Editing a minibinder against a PilZ domain protein

The starting design is a 63-residue minibinder set against a PilZ domain-containing protein from Thiotrichales, possibly just one domain of it. The structures and effects described come from prediction, not measurement, and may not reflect real binding.

Target: MKEMRRTERVVPAQQPSGKLVLSVKGQKFDVKSVRDVSPFGIGVCIEHHVVKDEEVRLNYQTEAGNGQVYGVVAWHAPMKSDDDSSAVSLFRIGICLKPENVESNLNFYRLMVE

Starting design: NIYEVVREVIEILKRWGVPEENIRILPLPPQNKIAVVFEKDGETYAFFGRAEEVLEEIKEVAQ

The predicted pose of the binder on its target:
Amino acid sequence: MKEMRRTERVVPAQQPSGKLVLSVKGQKFDVKSVRDVSPFGIGVCIEHHVVKDEEVRLNYQTEAGNGQVYGVVAWHAPMKSDDDSSAVSLFRIGICLKPENVESNLNFYRLMVE
Amino acid sequence: NIYEVVREVIEILKRWGVPEENIRILPLPPQNKIAVVFEKDGETYAFFGRAEEVLEEIKEVAQ
């Protein structure tokens, strides 16, 4: 996958109510928040450092349905905390979703924004 | 309507040299949005958004 054109990304008015888990290198991390989402990319915050170009999987479980998507870490950055008492560092992560799975990606998107 | 946009996108991409079998378009009619994925010259392109806006972006790319 060499290049993707810009897509409309939705900033959720409310955080998705389902359980969103990121898997990388066989380890699972709860997603703390979703910054934005489209069928081709998702911005999330987790309490763990990841490396650019790592392959990841996202699983989203809700009462309305479940969705699973695959992607690659496109960028990451430390996140400033408003609470200095926090013992855990947060990281913003941009994930590029694999476009060959567009049907699954669109289903995942619908579950998150509907 | 959204399906007229889909037809126009396909015609633009075909004129630009994208084989029809390399074009995938998924409409999301209640939201008037489409997802478009195609491959040209070894590069994968992906667009998502309001149907008319995706059409305009594809016109710009396919110049």

The binder's second strand lies along the target's N-terminal strand. Binder residues Ala35, Val37, Ala46 and Phe48 gather around target Phe40, while a binder loop carrying Leu26 and Leu28 rests on the target's C-terminal helix. Each mutant is made from, and compared with, the best design so far, called the reference. Edited residues always belong to the binder.

1. Q: What consequence do aspartate in place of Gln31, phenylalanine in place of Lys33, glycine in place of Ala46 and tyrosine in place of Phe48 have for binding? A: Predicted binding becomes far weaker, and no reliable complex emerges. In the reference, Gln31 hydrogen-bonds to target Glu114, Lys33 pairs with target Glu8, and Ala46 and Phe48 touch target Phe40. Lost charge pairing or a hydroxyl in an oily site could be responsible, but the edits cannot be separated.

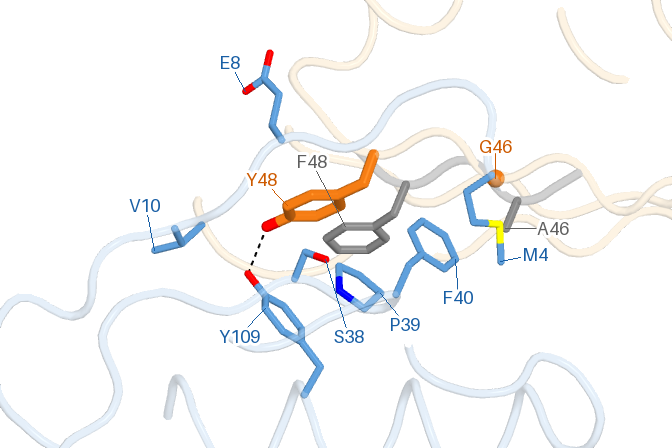
Tyrosine in place of Phe48 and glycine in place of Ala46 near target Pro39, Phe40 and Tyr109, with old side chains gray, new ones orange and target residues blue. Only one of the repeated predictions is pictured each time, with dashes for its possible hydrogen bonds; a bond that most other predictions lack is treated as absent in the text.

2. Q: Does lysine in place of Arg24 make the association less stable? A: No, it is predicted to become more stable, and this mutant becomes the reference. The loop arginine hydrogen-bonds to the backbone of target Glu100, whereas lysine lies against target Val102. Binder Tyr45 also gains target Met4, while binder Val61 leaves target Arg5. The slimmer side chain may fit better beside the helix while keeping its charge.

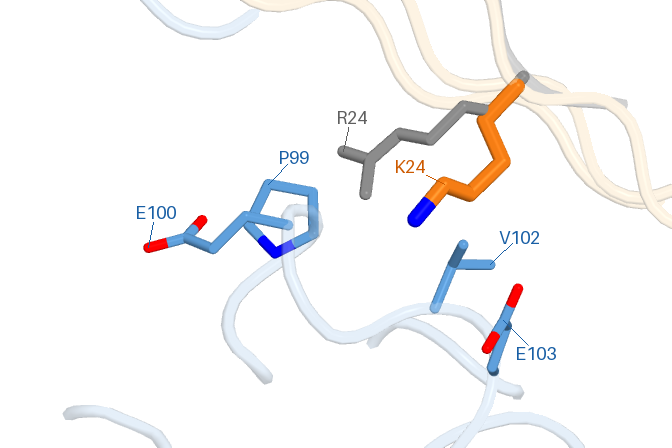
Lysine in place of Arg24, with target Glu100, Val102 and Glu103.

3. Q: Suppose I introduce methionine in place of Ala46. What happens to binding? A: Predicted binding decreases. Methionine keeps alanine's backbone bonds to target Met4 and Arg6 and its contact with Phe40, and also reaches the target's Glu3, Arg5 and Pro99. However, binder Val37 loses Pro99, so the longer side chain may be displacing a neighbor.

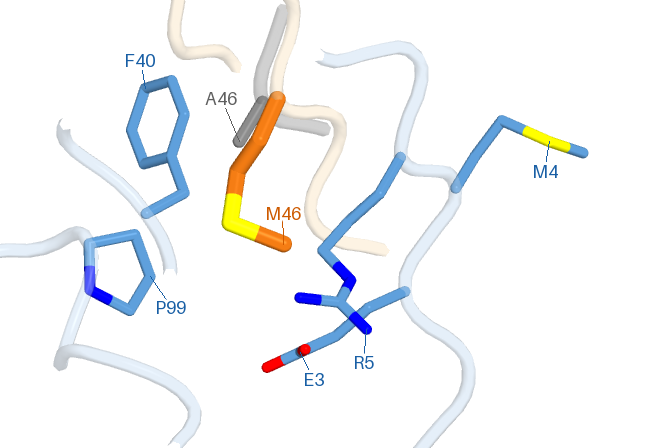
Methionine in place of Ala46, with target Arg5, Phe40 and Pro99.

4. Q: Is binding enhanced by glycine in place of Leu26, asparagine in place of Glu39, arginine in place of Ala46 and aspartate in place of Glu57? A: No, it is predicted to be greatly diminished, with no dependable placement of the binder. Glycine removes the side chain covering target Val102, Glu103 and Leu106, and arginine brings positive charge near target Arg5. Either could outweigh changes to Glu39, which only grazes the target, and Glu57, which touches target Arg6.

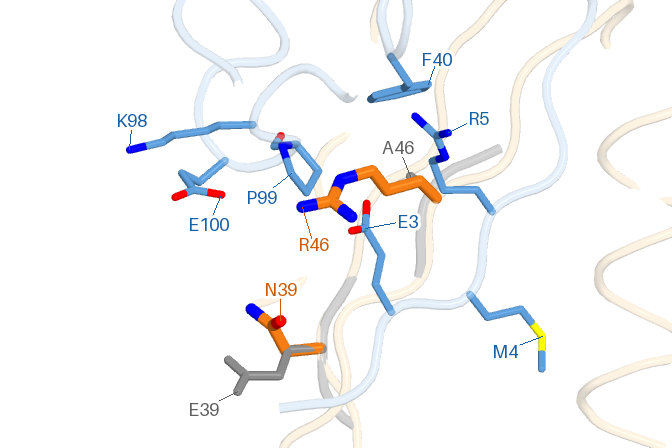
Arginine in place of Ala46 and asparagine in place of Glu39, laid onto the reference pose near target Arg5, Phe40 and Pro99.

5. Q: Could you tell me whether lysine in place of Arg50 improves affinity? A: No, predicted affinity is about steady, and the edit is not kept. Both side chains merely brush target Glu8 from the second strand, and both are positive, so little changes.

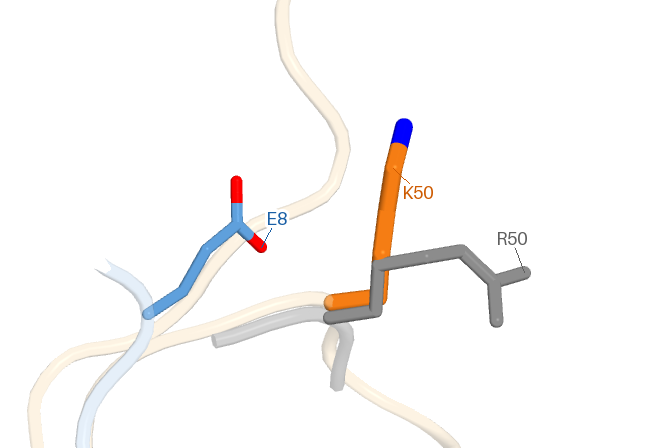
Lysine in place of Arg50, with target Glu8.

6. Q: What follows from proline in place of Leu26, lysine in place of Glu43, lysine in place of Arg50 and aspartate in place of Glu57? A: Computed binding becomes far weaker, and the complex cannot be modelled with confidence. In the reference, Leu26 covers the target helix, Glu43 touches target Lys2 and Glu57 touches target Arg6. Lys50 is harmless alone, but there are no new contacts to show what upsets this combination.

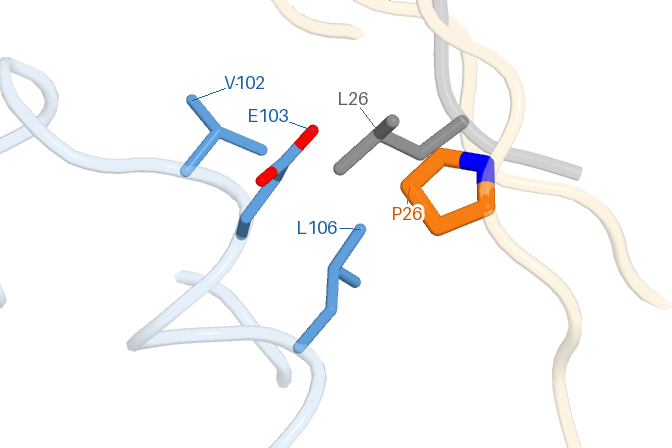
Proline in place of Leu26, with target Val102, Glu103 and Leu106.

7. Q: Do glutamine in place of Lys33 and serine in place of Glu43 destabilize the association? A: Yes, it is expected to be much less stable. On the first strand, Lys33's salt bridge to target Glu8 gives way to faint contact with the target's Glu8 and Tyr109. Ser43 hydrogen-bonds to the backbone of target Lys2, which glutamate simply rests against. The lost charge pair is a plausible cause, though it is not tested alone.

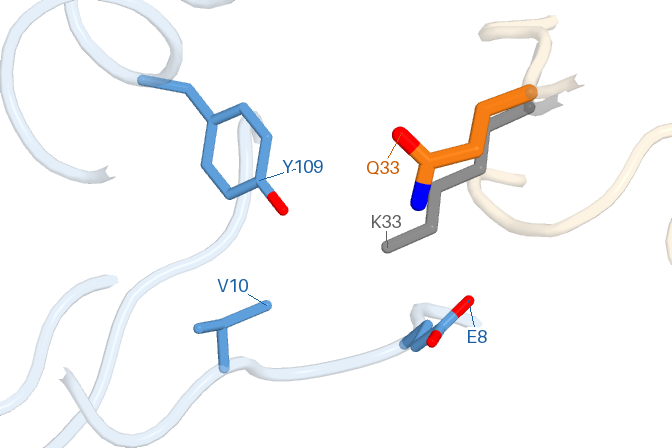
Glutamine in place of Lys33, with target Glu8 and Tyr109.

8. Q: If I introduce tryptophan in place of Phe48, what happens to binding? A: Predicted binding decreases sharply. Phenylalanine nestles among the target's Thr7, Pro39, Phe40 and Tyr109, with backbone bonds to Arg6 and Glu8. Tryptophan reaches target Leu106 but loses Thr7 and the backbone bond to Glu8. The larger ring seems to pry the paired strands apart at this end.

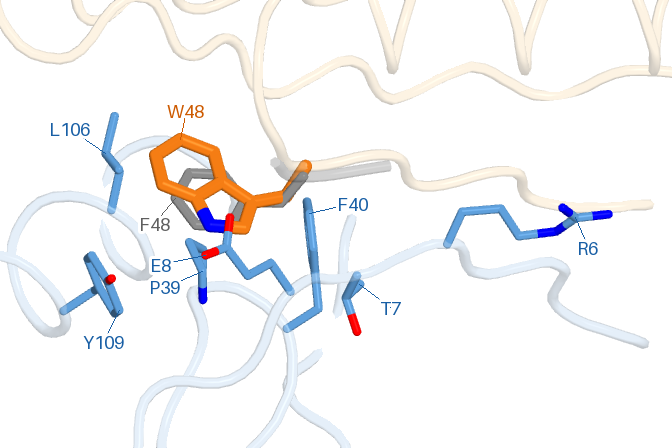
Tryptophan in place of Phe48, with target Glu8, Pro39, Phe40, Leu106 and Tyr109.

9. Q: Is binding enhanced by tryptophan in place of Val36, valine in place of Ala46, aspartate in place of Phe47 and histidine in place of Phe48? A: No, predicted binding is much diminished, and no trustworthy pose is found. Val36 hardly meets the target, but the other positions form the stretch paired with its strand, where Phe47 lies against target Arg6. Making both phenylalanines polar may strip too much packing from that stretch.

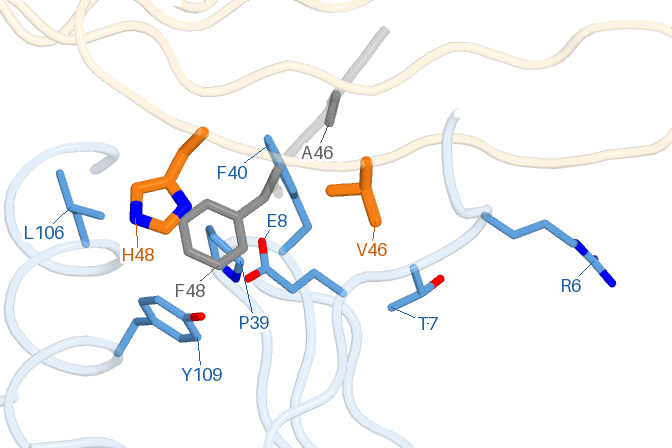
Histidine in place of Phe48 and valine in place of Ala46, with target Arg6, Pro39, Phe40 and Tyr109.

10. Q: Would you tell me whether tyrosine in place of Thr44 and leucine in place of Phe48 improve affinity? A: No, predicted affinity drops steeply, leaving the binder's position uncertain. In the reference, Thr44 makes backbone bonds to target Lys2 and Met4 and touches target Pro99. Tyrosine could crowd that spot, and leucine, though hydrophobic, may not fill the space left by a flat ring.

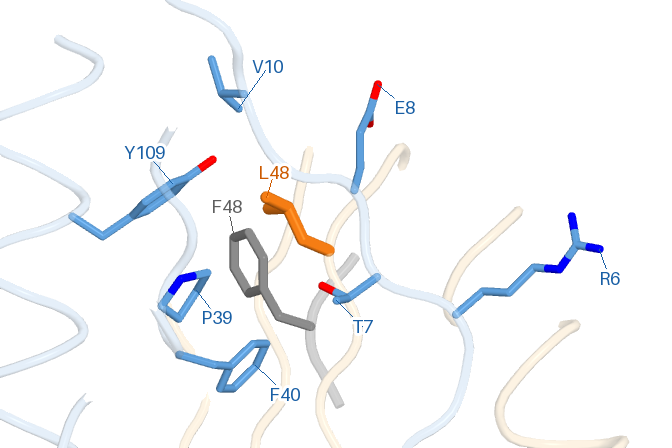
Leucine in place of Phe48, with target Pro39, Phe40 and Tyr109.

11. Q: What consequence do aspartate in place of Glu57 and valine in place of Ile58 have? A: Predicted binding becomes stronger, and this mutant is the new reference. Both sit in the binder's second helix. Glu57 only rests against target Arg6, whereas Asp57 adds a salt bridge to it, as does binder Glu60. Position 58 has no lasting target contact either way. Better charge pairing probably helps, although valine may contribute by adjusting the helix.

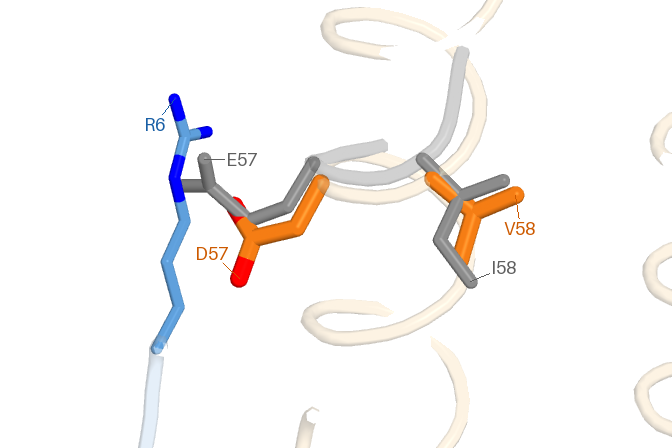
Aspartate in place of Glu57 and valine in place of Ile58, with target Arg6.

12. Q: Is the association less stable with tyrosine in place of Ala46, lysine in place of Phe47, histidine in place of Phe48 and lysine in place of Arg50? A: Yes, far less stable in the prediction, which yields no convincing complex. Lys47 puts positive charge where phenylalanine meets target Arg6, while Tyr46 adds bulk and His48 adds polarity beside target Phe40. Any of these could disturb the strand pairing.

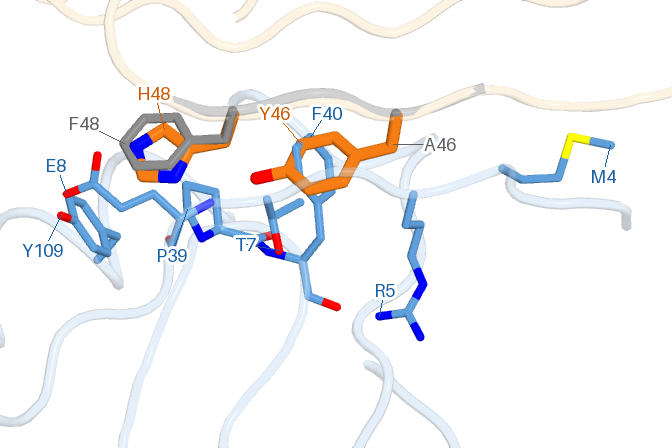
Histidine in place of Phe48 and tyrosine in place of Ala46, laid onto the reference pose near target Arg5, Phe40 and Tyr109.

13. Q: Suppose I introduce aspartate in place of Leu26, alanine in place of Val37, tyrosine in place of Phe48 and glutamate in place of Asp57. What happens? A: Predicted binding falls a long way, with no settled pose. Asp26 brings negative charge toward target Glu103, and Ala37 shrinks a side chain touching the target's Phe40, Pro99 and Val102. Tyr48 alters the ring beside target Pro39, and Glu57 undoes a retained edit. The damage may well be shared.

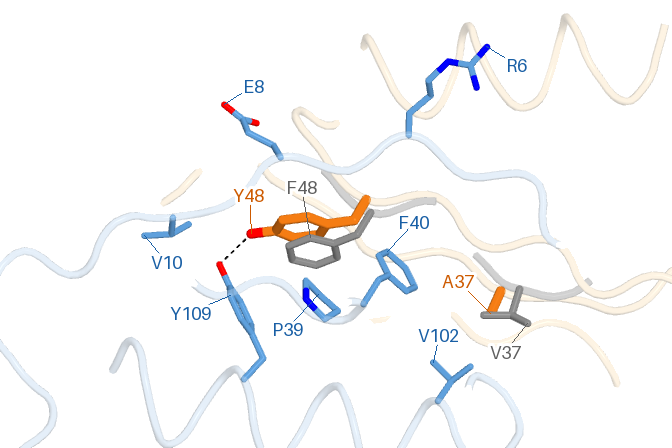
Tyrosine in place of Phe48 and alanine in place of Val37, with target Pro39, Phe40, Val102 and Tyr109.

14. Q: Is binding enhanced by valine in place of Leu28, alanine in place of Gln31, glutamine in place of Phe47 and arginine in place of Glu60? A: No, predicted binding is essentially unaltered, so the reference stays. Position 28 shifts from target Tyr109 and Arg110 to Leu106, and position 31 gives up only faint contacts. Gln47 leaves target Arg6 but touches the target's Met4 and hydrogen-bonds to Thr7 and the Arg5 backbone. These gains may offset the lost salt bridges from binder positions 60 and 33, neither of which appears indispensable.

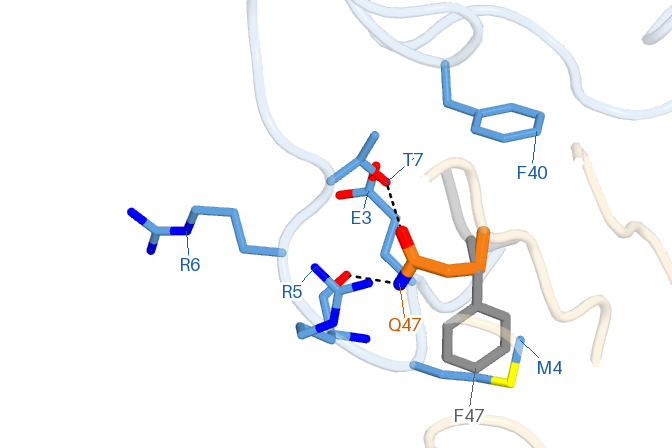
Glutamine in place of Phe47, with target Met4, Arg5, Arg6 and Thr7.

15. Q: Could you tell me whether methionine in place of Ala46 improves affinity in the present reference? A: No, predicted affinity drops, as in mutant 3. Methionine again extends to the target's Glu3, Arg5 and Pro99. This time binder Thr44 loses Pro99, while gaining a backbone bond to target Met4. A wider reach evidently does not guarantee a better fit.

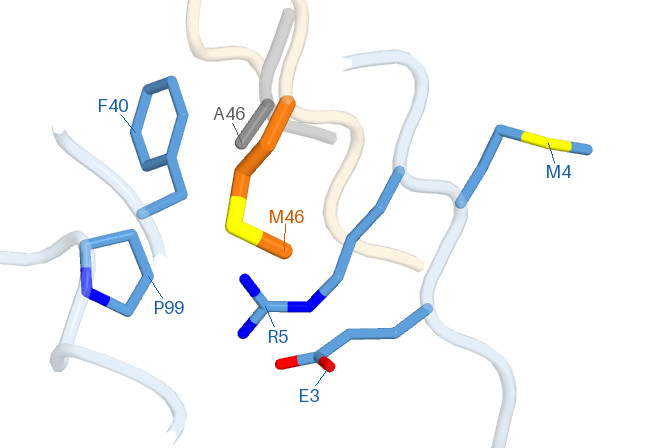
Methionine in place of Ala46, with target Glu3, Arg5, Phe40 and Pro99.

16. Q: What consequence do proline in place of Leu26, lysine in place of Pro30, lysine in place of Glu43 and methionine in place of Ala46 have? A: Predicted binding becomes stronger, and all these edits pass into the reference. Pro26 keeps leucine's helix contacts, and Lys30 just reaches target Glu114. Glu43 has no steady partner, but Lys43 lies along the target's Lys2, Glu3 and Met4, perhaps drawn by the glutamate. Met46 makes its wider contacts, and binder Thr44 trades target Pro99 for backbone bonds to Lys2 and Met4. Since Met46 loses alone, and Pro26 and Lys43 both appear in mutant 6, the benefit seems to depend on the combination.

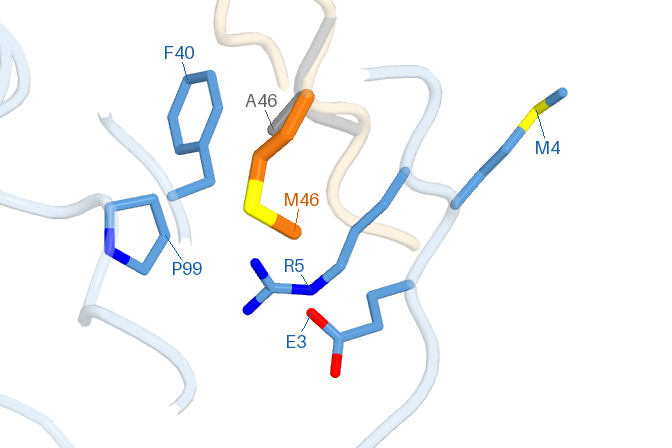
Methionine in place of Ala46, with target Glu3, Met4, Arg5, Phe40 and Pro99.

17. Q: Do histidine in place of Lys43, methionine in place of Phe47, aspartate in place of Phe48 and methionine in place of Glu60 make the association less stable? A: Yes, much less stable by prediction, and no credible binding arrangement remains. Asp48 puts a charge into a largely hydrophobic site beside target Glu8, making it the likeliest culprit. The other edits also alter contacts with the target's N-terminus and Arg6, including Glu60's salt bridge.

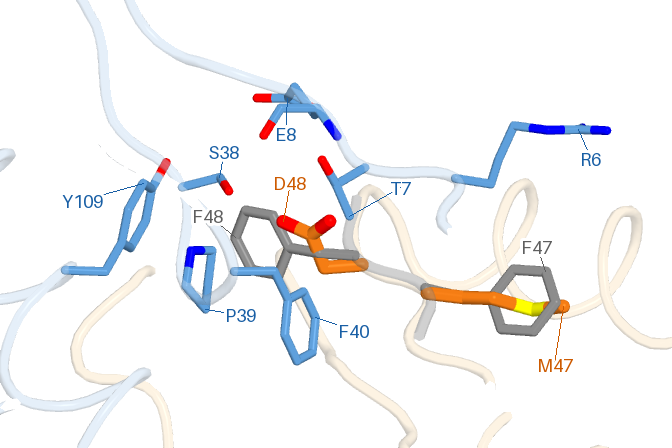
Aspartate in place of Phe48 and methionine in place of Phe47, laid onto the reference pose near target Arg6, Glu8, Phe40 and Tyr109.

18. Q: If I introduce leucine in place of Lys14, lysine in place of Glu39, glutamate in place of Lys43 and lysine in place of Met46, what happens? A: Predicted binding decreases. Positions 14 and 39 stay clear of the target, and Glu43 retains only a slight touch on target Glu3. Lys46 still meets target Phe40 and Pro99, but sits near the like-charged Arg5 and loses the backbone bond to Met4. Binder Thr44 loses its backbone bonds too, suggesting that repulsion frays this end of the pairing.

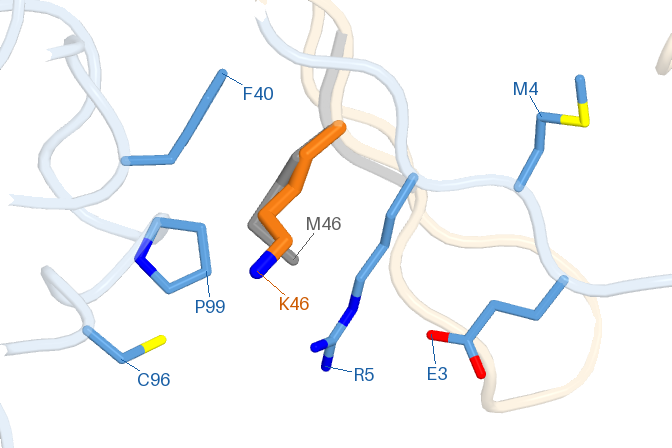
Lysine in place of Met46, with target Met4, Arg5, Phe40 and Pro99.

19. Q: Is binding enhanced by isoleucine in place of Val5 and histidine in place of Gln31? A: No, predicted binding is greatly diminished. Position 5, in the first helix, stays off the target, and histidine preserves glutamine's hydrogen bond to target Glu114. Binder Pro26 loses target Glu103, and binder Leu28 loses target Tyr109 and Arg110. The loop may have shifted, but the contacts do not fully explain so large a fall.

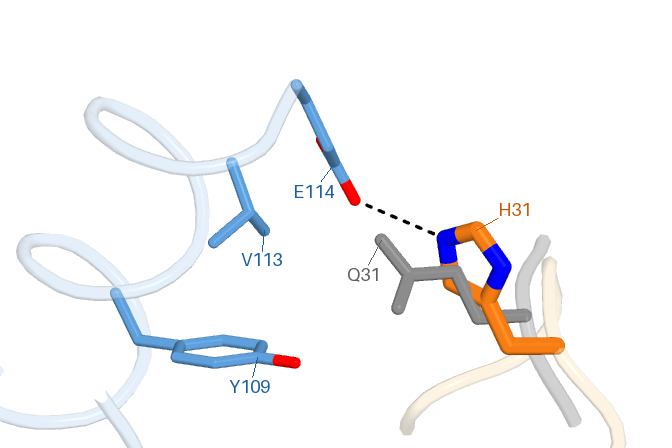
Histidine in place of Gln31, with target Tyr109, Val113 and Glu114.

The best design overall is mutant 16, with a confidently modelled interface and far better predicted binding than the start. It carries Lys24, Pro26, Lys30, Lys43, Met46, Asp57 and Val58.

Final design: NIYEVVREVIEILKRWGVPEENIKIPPLPKQNKIAVVFEKDGKTYMFFGRAEEVLEDVKEVAQ

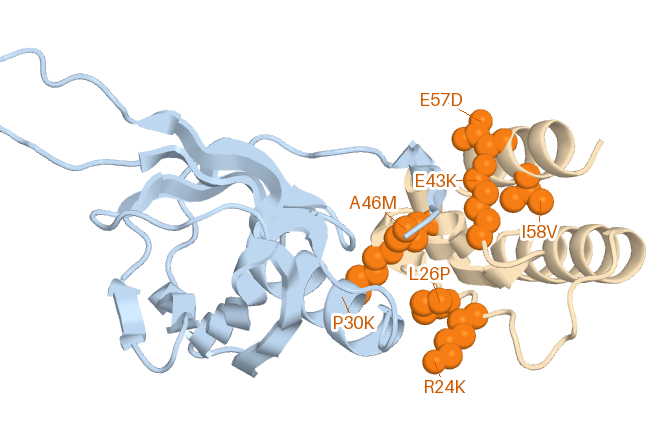
The final complex, with the target pale blue, the binder pale orange and side chains that differ from the start as orange spheres.

For this target, the predictions favor a binder strand that pairs backbone to backbone with target residues 2 to 8 through positions 44, 46 and 48. They favor phenylalanine at 48, against target Pro39, Phe40 and Tyr109. Every mutant replacing it fares far worse, though only tryptophan is tested alone. Binder Ala35 and Val37 add small hydrophobic side chains around target Phe40. Position 46 suits alanine, or methionine when accompanied by Pro26, Lys30 and Lys43.

Along the target helix, the predictions favor lysine over arginine at binder position 24, and nonpolar side chains at 26 and 28. Around the edges they favor complementary charge: binder Asp57 and Glu60 at target Arg6, Lys33 at target Glu8 and Lys43 near target Glu3. They weigh against extra bulk or polarity at 48, positive charge at 46 beside target Arg5, and edits that loosen the strand pairing.